# Substitutions in a minibinder against the Smr domain of SmrB

An exposed β-strand edge poses a twofold chemical problem: its backbone needs hydrogen-bond partners, while the mixed polar and apolar side chains around it need a complementary surface. Here a 90-residue minibinder meets such an edge, and the adjoining helix, on the Smr domain of the *Escherichia coli* ribosome rescue factor SmrB. All structures and binding outcomes are computational predictions, with no assay behind them.

Target sequence: LDLHGLTQLQAKQELGALIAACRREHVFCACVMHGHGKHILKQQTPLWLAQHPHVMAFHQAPKEYGGDAALLVLIE

Starting binder sequence: MLVIIILTDKKTGYVFGINVNVKPDESKDQVIQDIKDEMRKELSKIMDDQSDIELSVIERPDLEGPNLTKKQIRDIIKEGVRQLKIVLNQ

Folding the sequences together gives this model.
Amino acid sequence: LDLHGLTQLQAKQELGALIAACRREHVFCACVMHGHGKHILKQQTPLWLAQHPHVMAFHQAPKEYGGDAALLVLIE
Amino acid sequence: MLVIIILTDKKTGYVFGINVNVKPDESKDQVIQDIKDEMRKELSKIMDDQSDIELSVIERPDLEGPNLTKKQIRDIIKEGVRQLKIVLNQ
Repeated sequence: LDLHGLTQLQAKQELGALIAACRREHVFCACVMHGHGKHILKQQTPLWLAQHPHVMAFHQAPKEYGGDAALLVLIE
Repeated sequence: MLVIIILTDKKTGYVFGINVNVKPDESKDQVIQDIKDEMRKELSKIMDDQSDIELSVIERPDLEGPNLTKKQIRDIIKEGVRQLKIVLNQ
């Protein structure tokens, strides 16, 4: 999922939809691209993930999956 | 009650978070401290100086979190710290 270029509201909506889809399809890991540097989505995406009850954990993606521009999300 | 514990390495910007549910009959402070202690334990295996590591807590008493077992929590923390070690070696 790539959040780059989305408004904060659109990004929150897309994160919710992604989590719901992963739950429906029994996918336990997702990659969320938020962007580099001081981009607002980089700072906000962890906070929005904290609001989703089926998210178990998240961490910065490995370099081959986006590195500091992305998060891997573990979903219940 | 949803509680999120976030590990941030200020030097690299690495972030790792774990979401847990605190049941009404559990001590919130004890659950939080147990997770922080486990994080500090795993961190000590990969670094001598944790002064750049910030552990922060977000509480959402209006939400419920995932009901993770102690084993799941330990395994998740091990993986989050393992990835930090990789970032530090880049």

Binder strand 2 pairs with the target edge, with V15, G17 and N19 forming backbone hydrogen bonds to target Q60, F58 and M56, respectively. Every substitution is in the binder, and each mutant is compared with the parent sequence, the best design so far.

## R60N and I86K

R60, on strand 3, grazes target Q51, while I86, on helix 2, has no persistent target contact. The mutant is predicted to bind slightly better and becomes the parent sequence. N60 only brushes target A50 and Q51, and K86 stays off the interface, so the contacts do not explain the gain.

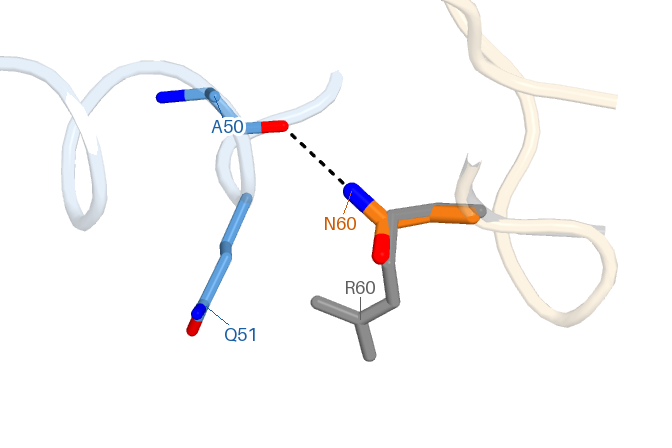
R60N beside target A50 and Q51, with the old side chain gray, the new one orange and target residues blue. Only one of the repeated predictions is pictured each time, with dashes for its possible hydrogen bonds; the description keeps to bonds found in a majority of the models.

## I4S and D62E

I4, on strand 1, rests against A50 of the target helix; loop residue D62 makes no lasting contact. The predicted effect is strongly positive, and both substitutions are kept. S4 still meets target A50, and E62 remains unengaged. A smaller side chain may let the sheet sit more comfortably against the helix, although neither substitution is tested alone.

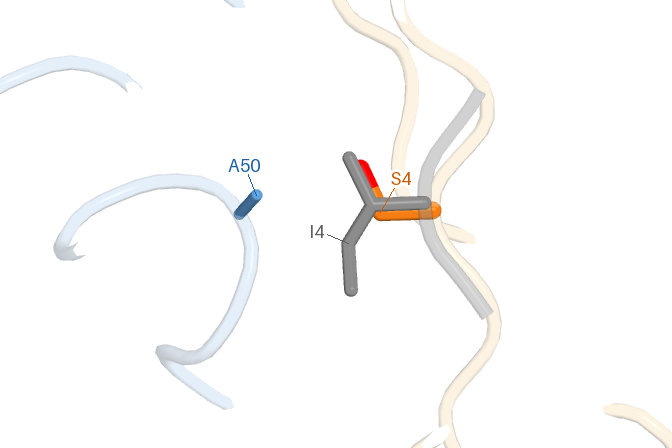
I4S beside target A50.

## S4A, Q30E and N60E

S4 touches target A50, N60 skims target Q51, and Q30, on helix 1, lies outside the interface. The combination is predicted to be neutral and is not retained. A4 keeps the contact with target A50, and E60 settles against target Q51. The serine hydroxyl appears dispensable.

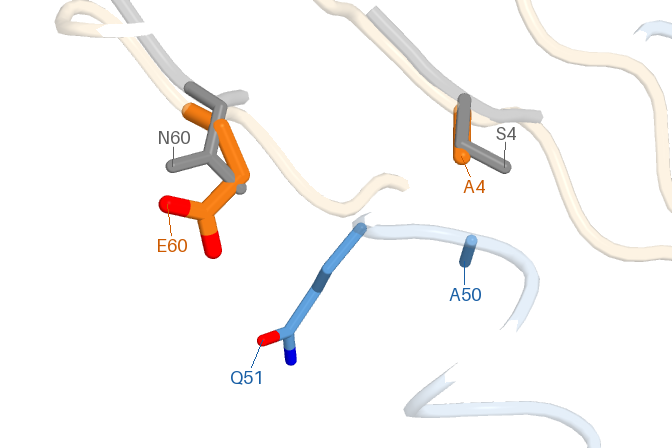
S4A and N60E with target A50 and Q51.

## Y14Q and N19Y

On strand 2, Y14 lies against target Q60. The N19 side chain contacts target A50 and V55 and hydrogen-bonds to the target backbone at L49, H52 and V55. This mutant is a far poorer predicted binder and is discarded. Q14 gains a hydrogen bond to target Q60. Y19 trades the asparagine's side-chain bonds for one to the backbone of target P46 and spreads onto target L49, M56, A57 and F58. Its ring may crowd the junction of helix and strand, since S4 loses touch with target A50.

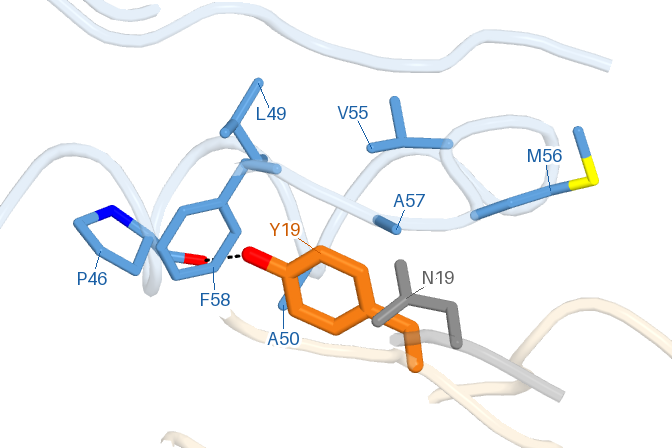
N19Y among target P46, L49, A50 and V55 to F58.

## L2Y and Q90W

L2, on strand 1, leans on target Q51, and the terminal Q90 grazes target K63. The pair is predicted to be deleterious and is dropped. Y2 hydrogen-bonds to the target backbone at A50, Q51 and H52 and touches target P53. W90 lies along target K63, while Q83 loses target P62. Accommodating the rings may disturb the existing fit.

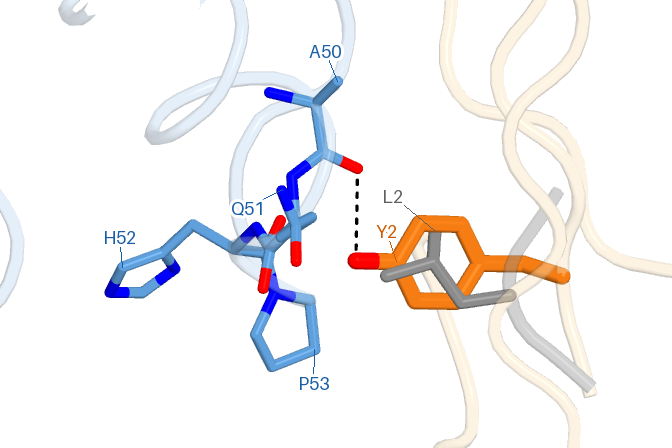
L2Y near target A50, Q51, H52 and P53.

## D52N, N60R and K86I

N60 lightly touches target Q51; neither loop residue D52 nor K86 engages the target. The mutant is a better predicted binder and becomes the parent sequence. R60 now lies against target Q51 and hydrogen-bonds to it, whereas N52 and I86 make no stable contact. That bond may help, but positions 60 and 86 have simply reverted, so the gain could reflect D52N or the background now containing S4 and E62.

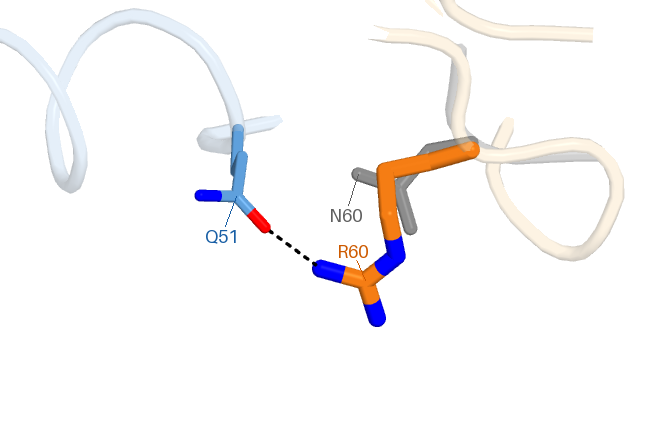
N60R beside target Q51.

## R60T and L63E

R60 hydrogen-bonds to target Q51, which loop residue L63 only brushes. Predicted binding is essentially unchanged, and the parent sequence stands. T60 loses the bond, and E63 meets target P53. Either the bond matters little or other contacts compensate.

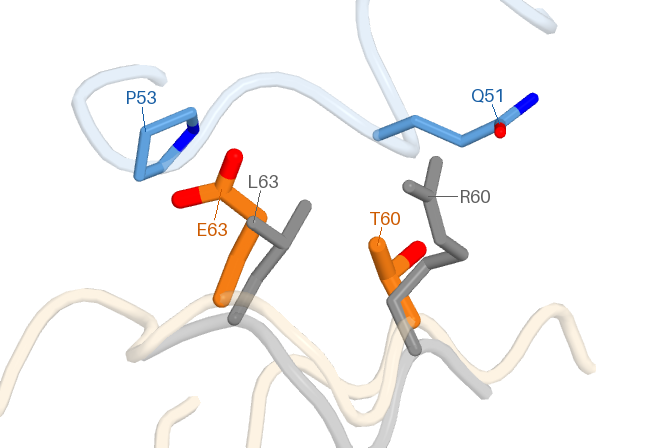
L63E and R60T with target Q51 and P53.

## L2K and Q83E

L2 contacts target Q51, and Q83, on helix 2, rests on target H59 and P62. The predicted effect is strongly negative, so neither substitution is kept. K2 adds hydrogen bonds to the target backbone at A50, Q51 and H52, while E83 keeps the glutamine's partners. Partly burying either new charge may cost more than the bonds repay.

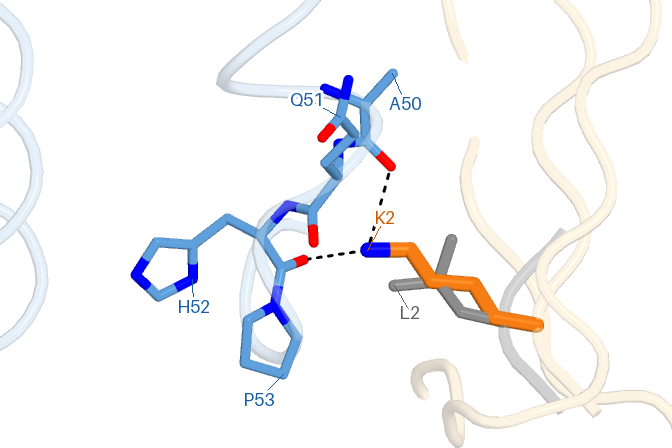
L2K near target A50, Q51, H52 and P53.

## S4G and R60E

S4 and R60 meet the target helix at A50 and Q51, respectively. The mutant is predicted to bind about equally well and is not adopted. G4 scarcely reaches target A50, and E60 touches target Q51 without a hydrogen bond. Tolerance of this charge reversal suggests that position 60 needs no particular charge.

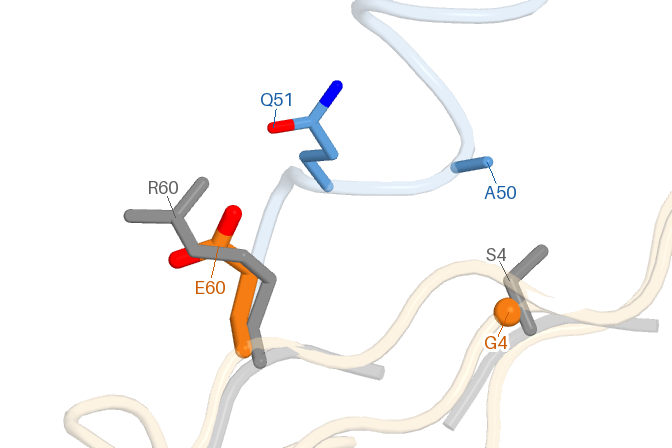
R60E and S4G with target A50 and Q51.

## N19V and E79T

The N19 amide bonds to the target backbone around the helix end, while E79, on helix 2, skims target H59. The predicted effect is neutral, leaving the parent sequence in place. T79 remains peripheral. V19 loses the side-chain hydrogen bonds but preserves strand pairing and nestles against target A50, V55 and M56. Compact apolar packing can apparently replace the amide's interactions.

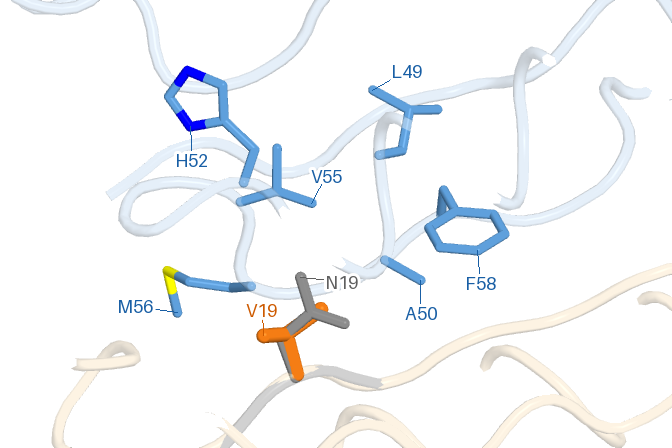
N19V among target L49, A50, H52, V55, M56 and F58.

## V15Q, N19M and V87H

V15 touches target P46, N19 sits against target A50 and V55, and V87, on helix 2, grazes target Q60. The mutant is predicted to bind far worse and is set aside. Q15 loses target P46, while H87 hydrogen-bonds to target Q60 and A61. M19 gives up the amide's bonds and extends to target A57 and F58, as tyrosine does. Excess length is a plausible cause, though the accompanying substitutions may contribute.

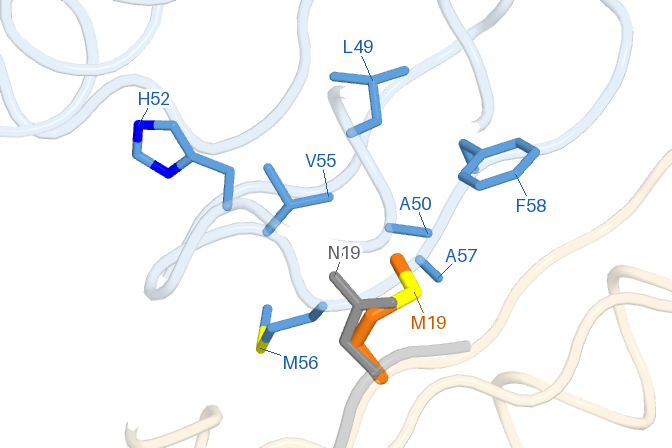
N19M among target L49, A50, H52 and V55 to F58.

## S4G and N52M

S4 contacts target A50, and N52 has no regular target partner. These substitutions are predicted to be neutral and are not carried forward. M52 stays unengaged, and G4 makes only marginal contact with target A50, while L2 gains target H52 and P53. Smallness seems to matter more than polarity at position 4.

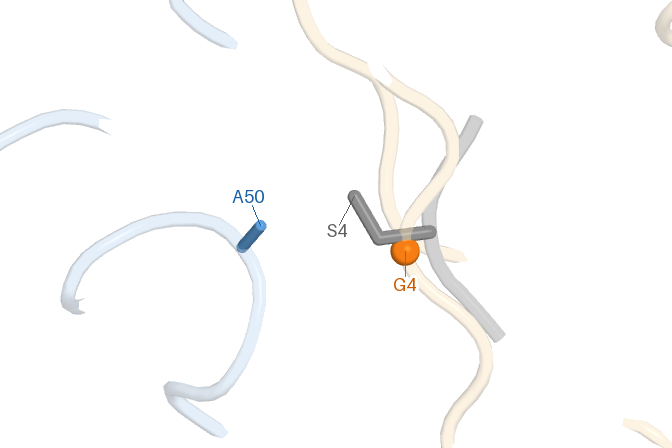
S4G beside target A50.

## N19F and E64W

N19 bonds to the backbone of target L49, H52 and V55; loop residue E64 brushes target P53. The result is a much poorer predicted binder, which is rejected. W64 remains marginal. F19 cannot make the amide's bonds and reaches target L49, A57 and F58, while S4 and I6 lose target A50. Bulk at position 19 may again be pushing strand 1 out of place.

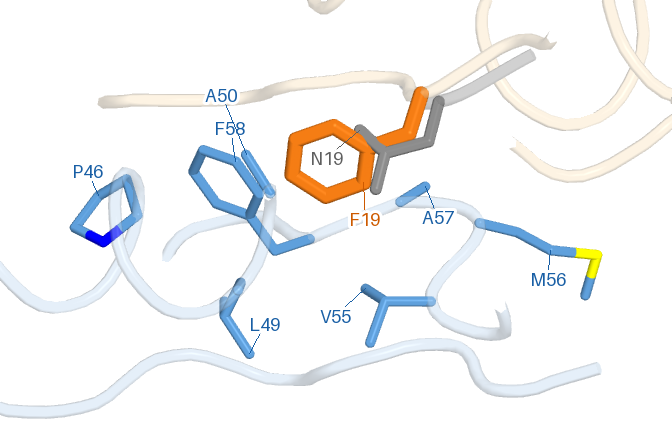
N19F among target P46, L49, A50 and V55 to F58.

## I5V and E64K

I5, on strand 1, makes no sustained target contact, and E64 lies just within reach of target P53. Predicted binding hardly moves, so the parent sequence is retained. V5 and K64 are as uninvolved as their predecessors, which probably explains the tolerance.

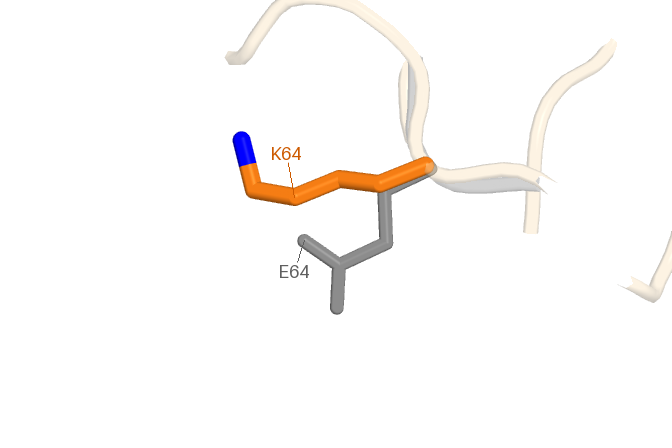
E64K, with no target residue close enough to be drawn.

## V15Q, I76Y and G80Y

V15 contacts target P46. On helix 2, I76 rests on target A57 and L74, and G80 grazes target H59. The mutant is predicted to bind worse and is not kept. Q15 retains target P46 here. Y76 keeps target L74 but loses target A57, which Y80 now covers along with target H59. Q83 gains a hydrogen bond to target H59 but loses its packing there and on target P62, suggesting that the rings unsettle helix 2.

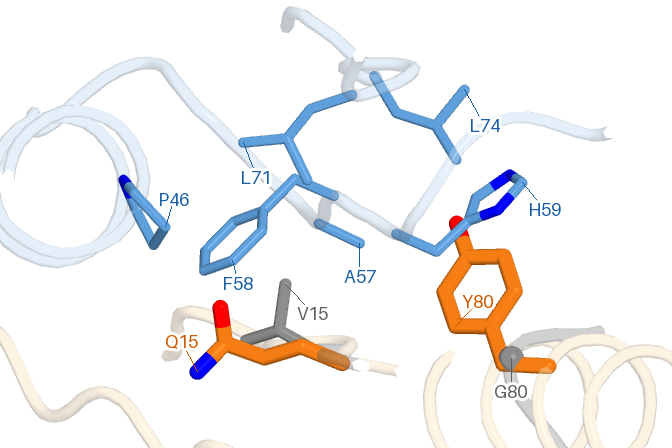
V15Q and G80Y with target P46, A57, F58, H59, L71 and L74.

## The design carrying I4S, D52N and D62E

The best design overall comes from the D52N, N60R and K86I mutant and differs from the start only by I4S, D52N and D62E. It is predicted to bind far better than the starting design, with a confidently modelled interface.

Final binder sequence: MLVSIILTDKKTGYVFGINVNVKPDESKDQVIQDIKDEMRKELSKIMDDQSNIELSVIERPELEGPNLTKKQIRDIIKEGVRQLKIVLNQ

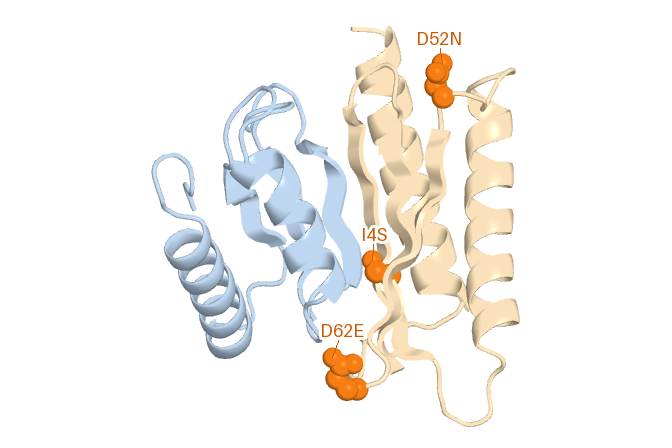
The final complex, with the target pale blue, the binder pale orange and side chains that differ from the start as orange spheres.

The predictions favor a binder whose positions 15, 17 and 19 pair with the target strand edge. Around this core, Y14 and F16 cover target Q60 and H59, P66 and L68 meet target M56, and I76 contacts target A57 and L74. Position 19 appears to need a compact side chain, asparagine or valine, and position 4 a small one, such as serine, alanine or glycine, opposite target A50. Leucine at 2, valine at 15 and glutamine at 83 are best retained, whereas position 60 tolerates varied chemistry.

The predictions disfavor mutants with long or aromatic residues at 19, new charges at 2 and 83, or tyrosines at 2, 76 and 80, although each of these comes with other substitutions. Several such mutants gain hydrogen bonds yet are predicted to bind worse, suggesting that fit matters more to this target than added contacts.